Side-chain replacements in a minibinder against RidA

The target is the bacterial enamine deaminase RidA, of the YjgF/YER057c/UK114 family.

Target sequence: MNPIIPKGLESNYTDWHFSPAVESNGFLFLSGCTGSKPGGGIDDGIEAQTRQAFAKIALSLEAASAGFSDIVEMTSYHVGLQSHLEAFKQVKDEFITEPYPAWTAIGVSELAVPGAIIEIRVIARKTTV

Starting binder sequence: SEKEELKKIFQGMSEEELRKILKILKIIKRIAYKSNMSEELYEYLRKILDKIEIEIYLVLADQ

Folding the sequences together gives this model.
């Protein structure tokens, strides 16, 4: 397996001891991304946090020479799922287009990052052309 | 490099301009997916559009 450590997410590896992404056998396994900013802090609200989570996903995809259309599976973890699902879906559609990946959305009581109400974990498949 | 050139161009643009380009890229990706083009051409186009899209999102994130 090969750790992918994009610029701006180095503390995940050095301080938190997990890889932002791992490449293995043509697949990319991204660690879950909350709406926290790489430099610290987290904005209020599902829309801002979802966009920030996707911005961090973009860092890992770019570092692996992949893009959003390489995503084949997404799991989203929500604090307050029923209250935020529709707004989350609208922001998700800014990044995720056809063909759509597999998707599971699940409600949780808490996320590890204080103030986080969304965490998004994706699996992507790199294709050679 | 082409990547560095794109980054410099996008850094000189406003957020409003960049988001308009993102909308155009989405339309083109949808057209490519729904067309009768070959799988080879589709994969080629899809990957180019993704690279452009990613660079825009990274520039927006730095603002």
């Amino acid at each position: 397996m090969n750790p992918i450590i994009p610029k701006g997410l180095e503390s995940n590896y050095t301080d938190w001891h997990f890889s932002p992404a791992v490449e293995s056998n043509g697949f990319l396994f991204l660690s879950g991304c909350t709406g926290s900013k790489p430099g610290g802090g987290i904005d209020d609200g599902i829309e801002a946090q979802t966009r920030q989570a996707f911005a961090k996903i973009a860092l890992s995809l770019e570092a692996a020479s992949a893009g959003f259309s390489d995503i084949v599976e997404m799991t989203s973890y929500h604090v307050g799922l029923q209250s935020h699902l529709e707004a989350f879906k609208q922001v998700k559609d800014e990044f995720i287009t056809e063909p759509y990946p597999a998707w599971t959305a699940i409600g949780v009581s808490e996320l590890a990052v204080p103030g986080a109400i969304i965490e998004i974990r994706v699996i992507a498949r790199k294709t050679t052309v | 490099s082409e990547k560095e050139e794109l980054k410099k161009i996008f850094q000189g643009m406003s957020e409003e301009e960049l988001r308009k380009i993102l909308k155009i890229l989405k339309i083109i990706k949808r057209i490519a997916y729904k067309s009768n083009m070959s799988e080879e051409l589709y994969e080629y186009l899809r990957k180019i559009l993704d690279k452009i899209e990613i660079e825009i999102y990274l520039v927006l994130a730095d603002q």

All structures and changes in binding described here are computational predictions, not measurements.

The first mutant carries Lys7→Arg in the binder's first helix, where the lysine has no stable contact with the target. Predicted affinity is essentially unchanged, and the starting design is kept. Arg7 forms a salt bridge with target Glu62, but binder Arg46 loses its hydrogen bond to target Thr127, so gain and loss may cancel.

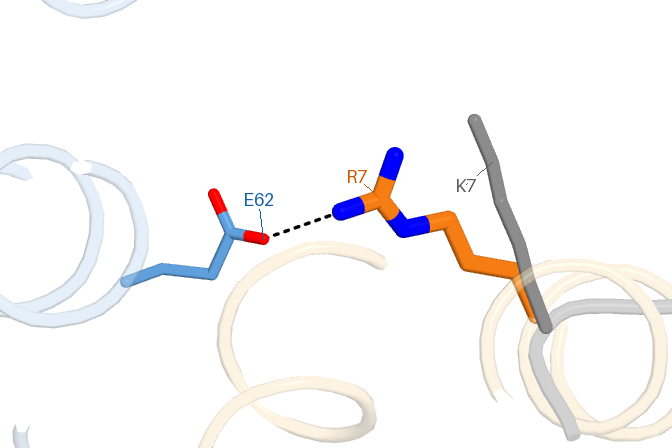
Lys7→Arg beside target Glu62, with the old side chain in gray, the new one in orange and the target in blue. Each close-up shows one of several predicted models, with close polar atoms joined by dashes; the text counts only contacts that most of the models share.

Glu53→Asp and Leu58→Phe both fall in the binder's third helix. Glu53 only grazes target Phe68 and Phe95, whereas Leu58 rests against target Ala58, Leu59 and Glu62. The pair comes out behind in the prediction. The phenylalanine keeps the leucine's partners, but the shorter Asp53 has no lasting contact, and binder Ile54 separates from target Ala58. Either reduced reach or added bulk could be responsible.

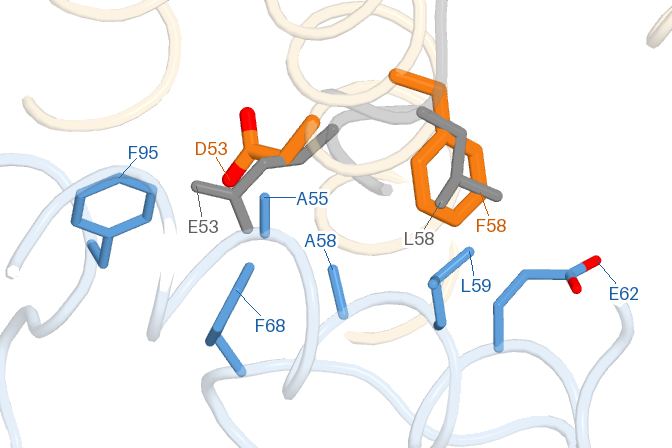
Leu58→Phe and Glu53→Asp with target Ala58, Leu59, Glu62, Phe68 and Phe95.

The next mutant combines Arg46→Met and Asp50→Asn. Binder Arg46 hydrogen-bonds to target Ser69 and Thr127 and pairs with Asp70, while binder Asp50 lies against target Gly67 and bonds to the backbone and side chain of Ser69. Predicted affinity is lower. The mutant cannot be placed reliably on the target, so its contacts are unknown, although methionine could not reproduce the arginine's polar interactions.

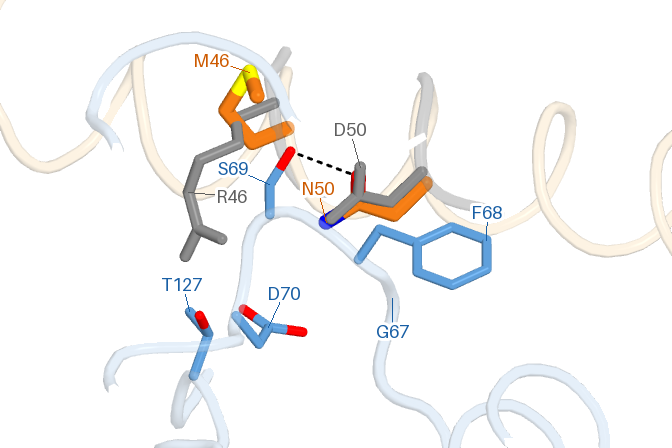
Asp50→Asn and Arg46→Met with target Gly67, Ser69, Asp70 and Thr127.

Ile54→Val and Leu58→Ile alter binder residues one helical turn apart. Ile54 sits among target Ala58, Leu61, Glu62, Gly67 and Phe68, beside the patch that Leu58 covers. Together they are predicted to be harmless, though neither is adopted. Val54 no longer reaches Leu61 or Gly67, while Ile58 retains the leucine's partners. New contacts from binder Lys7 and Glu55 to target Glu62 may offset the loss.

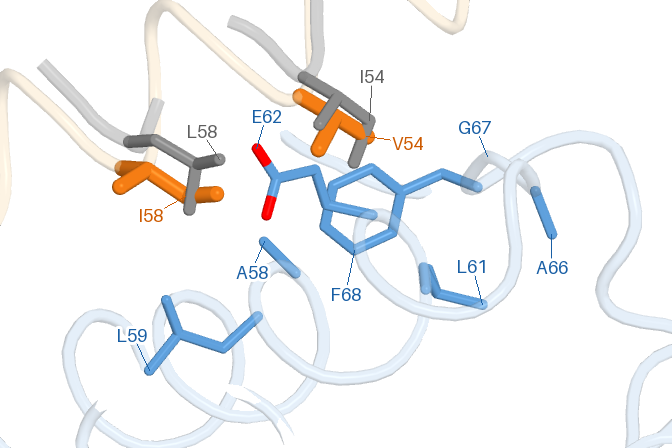
Ile54→Val and Leu58→Ile with target Ala58, Leu59, Leu61, Glu62, Gly67 and Phe68.

Leu58→Ile is then made alone, changing the branching of the side chain over target Ala58, Leu59 and Glu62. It comes out level with the starting design in the prediction and is not kept. Ile58 still meets Leu59 and Glu62, though not Ala58, which suggests that an aliphatic residue of this size suffices.

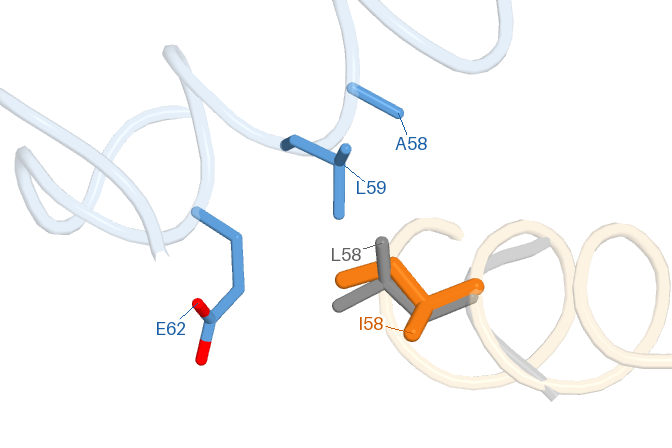
Leu58→Ile with target Ala58, Leu59 and Glu62.

Glu53→Met and Ile54→Tyr remove the binder's charge near target Phe68 and Phe95 and put an aromatic ring where isoleucine meets target Leu61 and its neighbours. Predicted affinity is much lower. No dependable model of the complex emerges. Tyrosine may be too large for the site, but its effect cannot be separated from the methionine's.

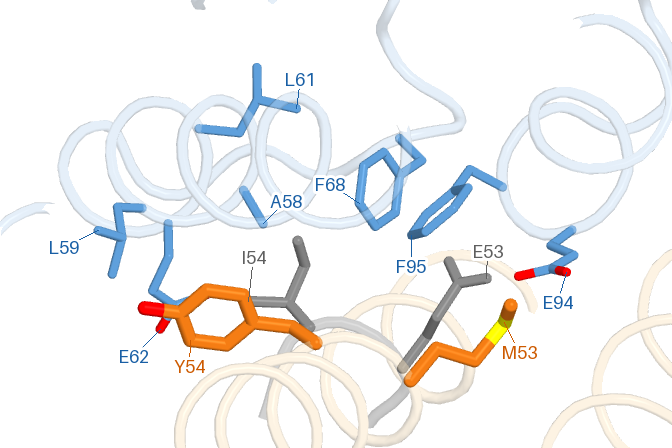
Ile54→Tyr and Glu53→Met with target Ala58, Leu61, Glu62, Phe68 and Phe95.

Lys20→Glu, in the binder's second helix, is paired with Tyr57→His in the third. Lys20 has no regular partner, while Tyr57 leans on target Phe68 and Phe95 and hydrogen-bonds to the backbone of Glu94. This mutant comes out ahead in the prediction and becomes the best design so far. His57 keeps both phenylalanine contacts without the hydrogen bond, and Glu20 stays off the target. Binder Arg19 gains a salt bridge to target Glu94, and binder Tyr44 meets target Val129. The smaller ring, the reversed charge beside Arg19, or both may contribute.

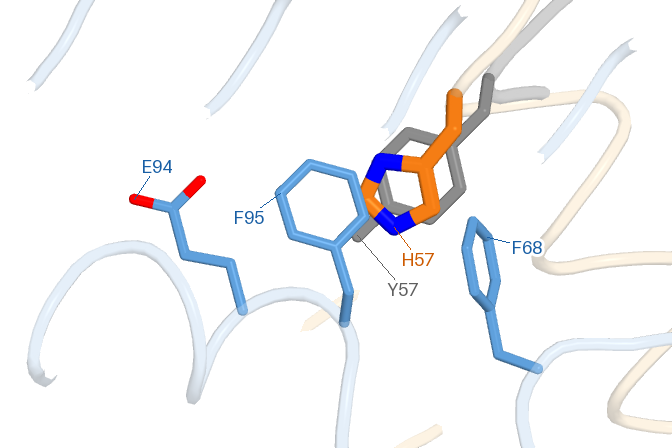
Tyr57→His with target Phe68, Glu94 and Phe95.

Lys47→Phe and Ile54→Leu are introduced on this new background. Here Lys47 forms a salt bridge with target Asp70, hydrogen-bonds to Thr127 and touches Val129, and Ile54 contacts target Ala58, Leu61 and Glu62. The combination is predicted to be harmful. Leu54 holds those partners and adds target Phe68, but Phe47 retains only Val129, and binder Arg46 loses its bond to target Ser69. The thinner polar network is a plausible cause.

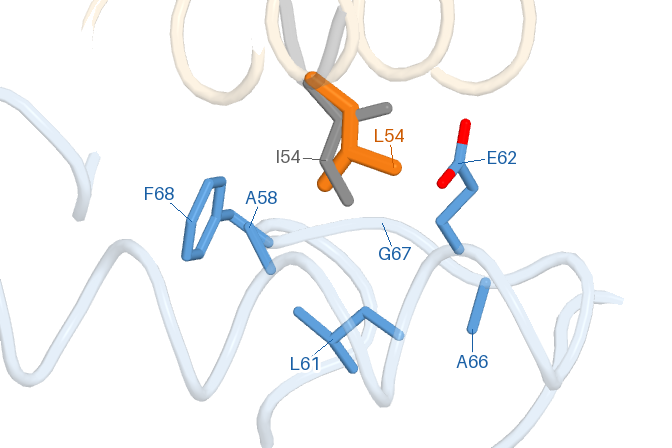
Ile54→Leu with target Ala58, Leu61, Glu62 and Phe68.

In the mutant with Glu43→Asn and Leu58→Ala, the original glutamate only brushes target Thr127, and the leucine covers target Ala58, Leu59 and Glu62. Predicted affinity is lower than for the best design so far. Asn43 settles against Thr127, but the new alanine has no persistent contact, and binder Lys47 loses a hydrogen bond to Thr127. Uncovering the leucine's patch probably contributes.

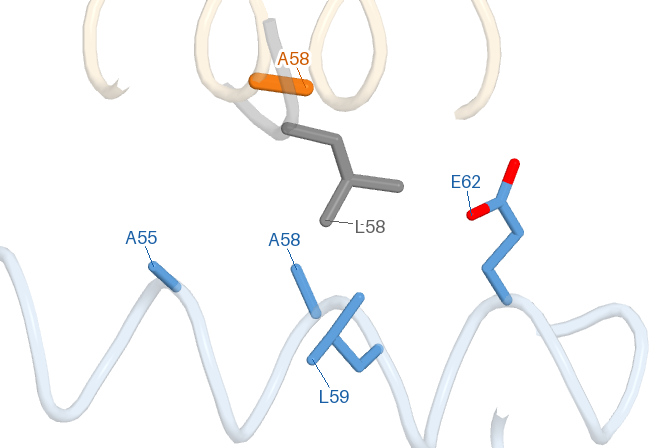
Binder Leu58→Ala with target Ala55, Ala58, Leu59 and Glu62.

Next come Lys29→Arg and Asp50→Leu. Binder Lys29 hydrogen-bonds to target Thr97, and Asp50 to target Ser69, close to the like charge of target Asp70. The mutant falls behind in the prediction. Arg29 adds a bond to the backbone of target Glu98, but binder Tyr33 and Lys34 lose contact with that residue. Leu50 lies against target Ala66 and Gly67 and cannot supply the Ser69 bonds, which may matter more than relieving the repulsion.

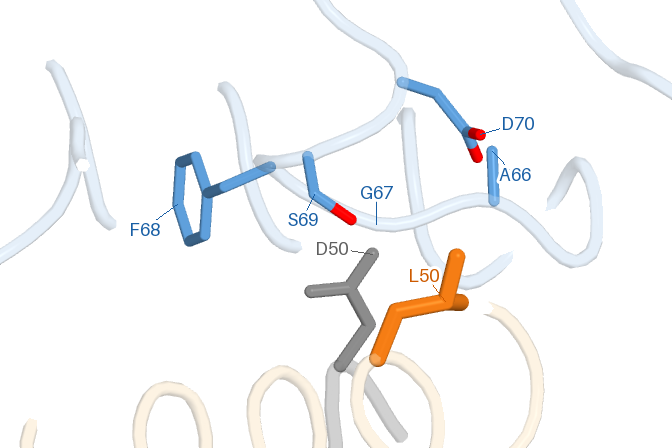
Asp50→Leu with target Ala66, Gly67, Ser69 and Asp70.

Glu53→Trp enlarges a binder residue that skims target Phe68, Glu94 and Phe95, and the accompanying Ile54→Glu puts a charge on one that contacts target Ala58, Leu61 and Glu62. The pair is predicted to be very harmful. The binding arrangement becomes uncertain. An acid on a largely nonpolar patch beside Glu62 would probably be costly, and tryptophan may add crowding.

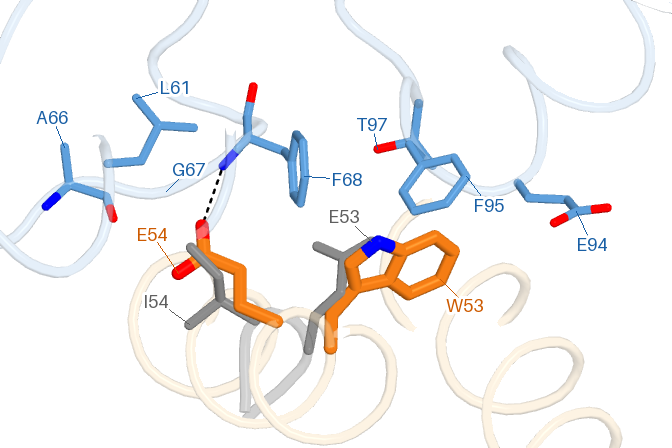
Ile54→Glu and Glu53→Trp with target Leu61, Phe68, Glu94 and Phe95.

Ala61→Gly removes a methyl group near the end of the binder's third helix, in marginal contact with target Ala55. Predicted affinity is lower. Gly61 remains in marginal contact, while binder Asp50 loses its bond to the backbone of target Ser69. The local contacts explain little, but glycine may loosen the helix.

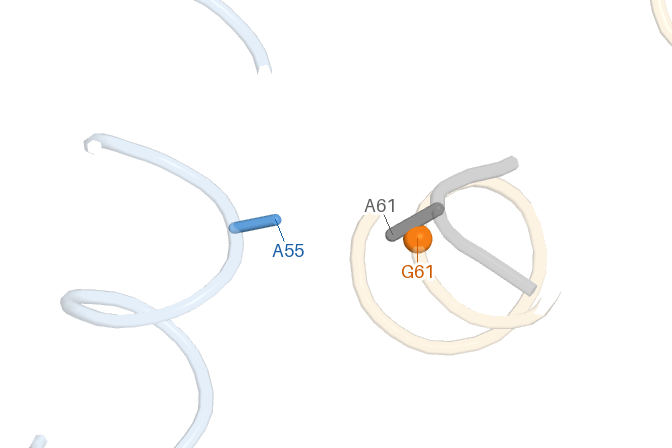
Ala61→Gly with target Ala55.

Glu53→Gln swaps the binder's acid at the edge of target Phe68, Glu94 and Phe95 for an amide of similar size. The replacement is predicted to be helpful and joins Glu20 and His57 in the best design so far. Gln53 rests on Phe68 and hydrogen-bonds to the backbone of Phe95, and binder His57 gains a bond to the backbone of Glu94, although some packing is lost elsewhere. Glutamine probably suits the site because it can donate a hydrogen bond and brings no negative charge near Glu94.

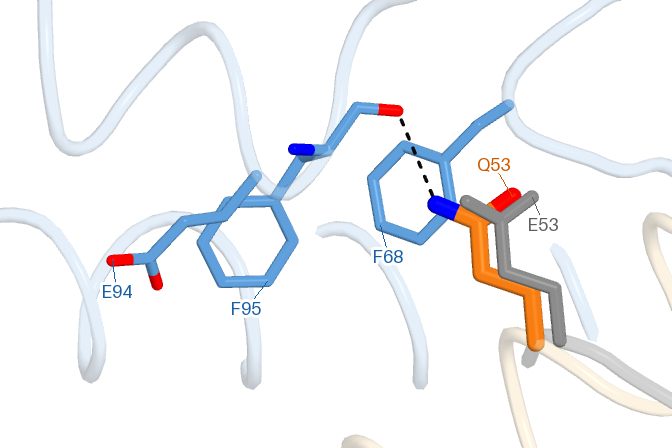
Glu53→Gln with target Phe68, Glu94 and Phe95.

Ala61→Gly is made again with Gln53 present, the alanine still just reaching target Ala55. The mutant comes out behind in the prediction. That faint contact persists, but binder His57 loses its bond to target Glu94, and Ile54 shifts from target Ala58 to Leu61. A predicted penalty on both backgrounds fits a role for alanine in steadying the helix.

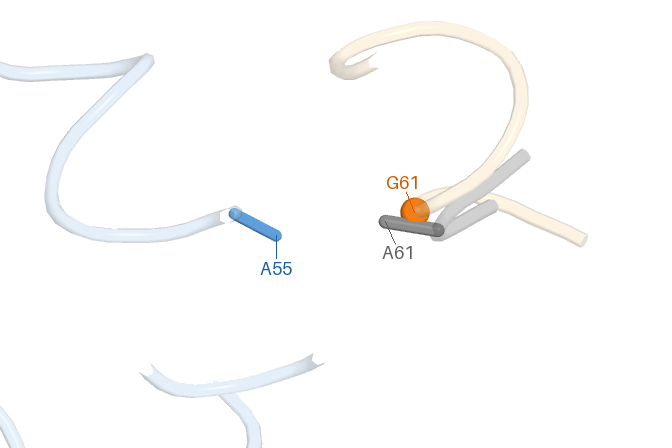
Ala61→Gly beside target Ala55.

Arg46→Ser and Lys47→Gln remove adjacent positive charges from the binder. Both original residues hydrogen-bond to target Thr127, and Arg46 also engages target Ser69 and Asp70. Predicted affinity is lower with this pair. Ser46 scarcely reaches Ser69, and Gln47 touches only target Val129. The lost hydrogen bonds and salt bridge are the likely reason, though each position's share is unknown.

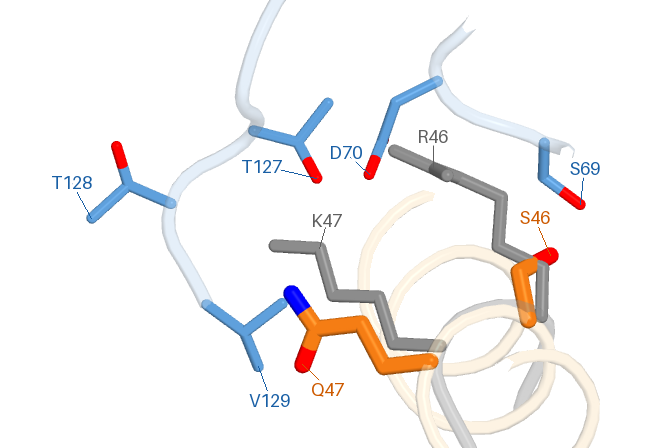
Lys47→Gln and Arg46→Ser with target Ser69, Asp70, Thr127 and Val129.

Tyr33→Glu replaces a ring on the binder's second helix that lies over target Glu98 and Pro99. It is predicted to be harmful. Glu33 keeps only a glancing contact with Pro99, and the salt bridge from binder Lys34 to Glu98 disappears. Aromatic rings stack well on proline, whereas glutamate offers less surface and may be repelled by Glu98.

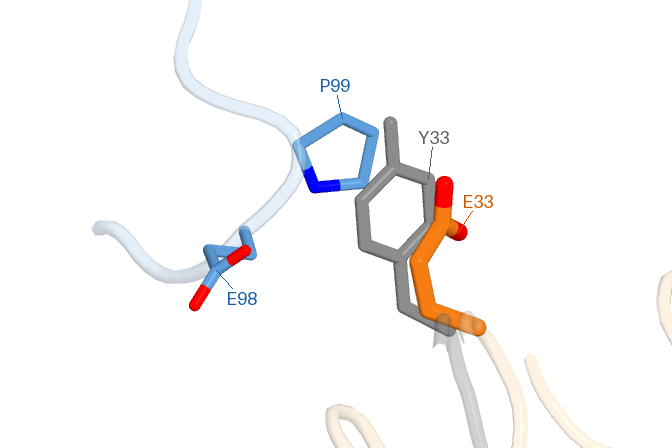
Tyr33→Glu with target Glu98 and Pro99.

Glu2→Tyr is combined with Ile54→Val. Binder Glu2 has no consistent partner, and Ile54 now contacts target Ala58, Glu62 and Phe68. In the prediction, this mutant ends up behind the best design so far. Tyr2 stays clear of the target and Val54 loses Ala58, while the bonds from binder Arg46 to target Thr127 and from binder His57 to target Glu94 disappear. The smaller valine may change how the helix sits.

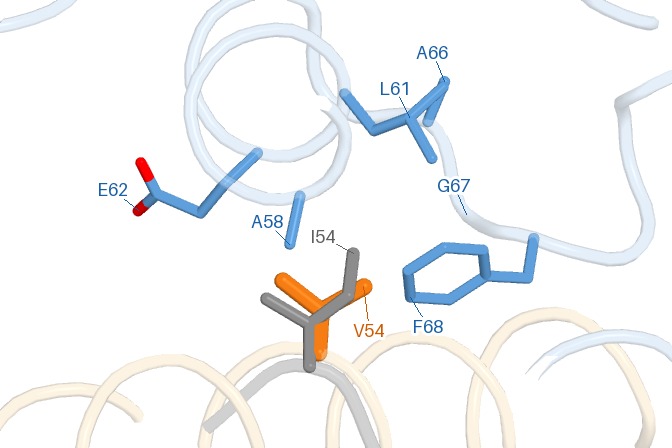
Ile54→Val with target Ala58, Leu61, Glu62 and Phe68.

Gln53→Val and Leu58→Pro are made together in the binder's third helix. Gln53 touches target Phe68 and bonds to the backbone of Phe95, while Leu58 lies on target Ala58 and Leu59. The mutant comes out far behind in the prediction. Its position on the target is too uncertain for contacts to be assigned. Proline probably disrupts the helix, and valine's side chain cannot form the glutamine's hydrogen bond, so either could contribute.

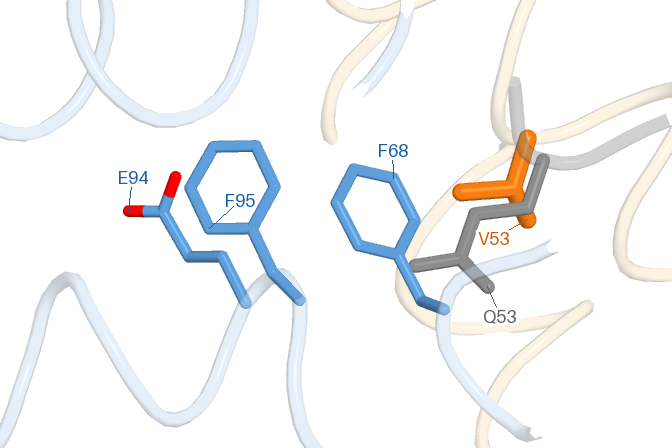
Gln53→Val with target Phe68, Glu94 and Phe95.

Glu2→Tyr alone changes a position in the binder's first helix where glutamate makes no regular contact. It is predicted to be harmless but offers no advantage and is not kept. Tyr2 likewise finds no partner. This points to Val54 as the cause of the predicted loss when the two are combined, even though valine is tolerated alongside Ile58 on the starting background.

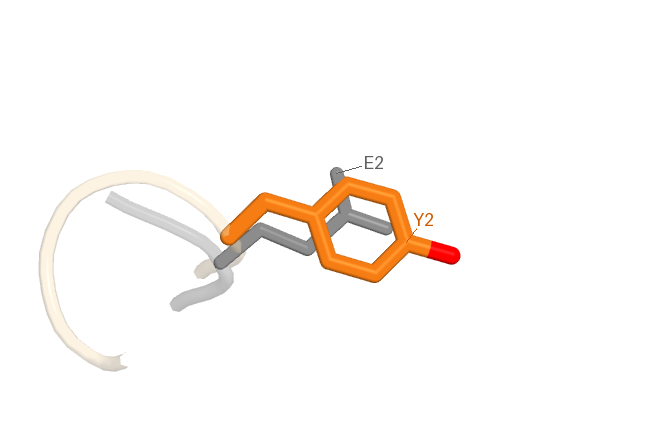
Glu2→Tyr, with no target residue near enough to be drawn.

The best design overall carries Lys20→Glu, Glu53→Gln and Tyr57→His. Its predicted affinity is much higher than that of the starting design, and its interface is modelled with confidence.

Final binder sequence: SEKEELKKIFQGMSEEELREILKILKIIKRIAYKSNMSEELYEYLRKILDKIQIEIHLVLADQ

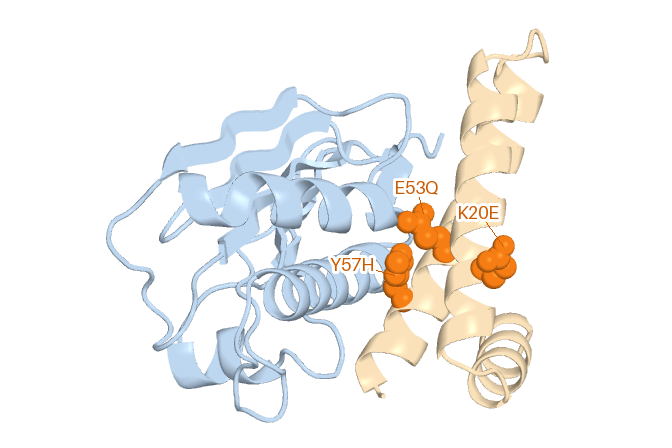
The final complex, with the target in pale blue, the binder in pale orange and the side chains that differ from the start as orange spheres.

The predictions favor a binder whose third helix carries most of the interface. Binder positions 54 and 58 suit medium-sized aliphatic side chains, isoleucine at 54 and leucine or isoleucine at 58, over the patch around target Ala58, Leu59 and Phe68. Glutamine at 53 and histidine at 57 combine packing on target Phe68 and Phe95 with hydrogen bonds to the target backbone, although the histidine's benefit is not separated from that of Glu20. Binder Arg46, Lys47 and Asp50 supply a polar network with target Ser69, Asp70 and Thr127, and on the second helix Tyr33 provides a ring over target Glu98 and Pro99.

The predictions disfavor glutamate at binder position 33 and glycine at 61. With less certainty, because the evidence comes from paired replacements, they also argue against removing the charged side chains at 46, 47 and 50, placing tyrosine or an acid at 54, shortening 54 to valine in the final design, or putting alanine, phenylalanine or proline at 58.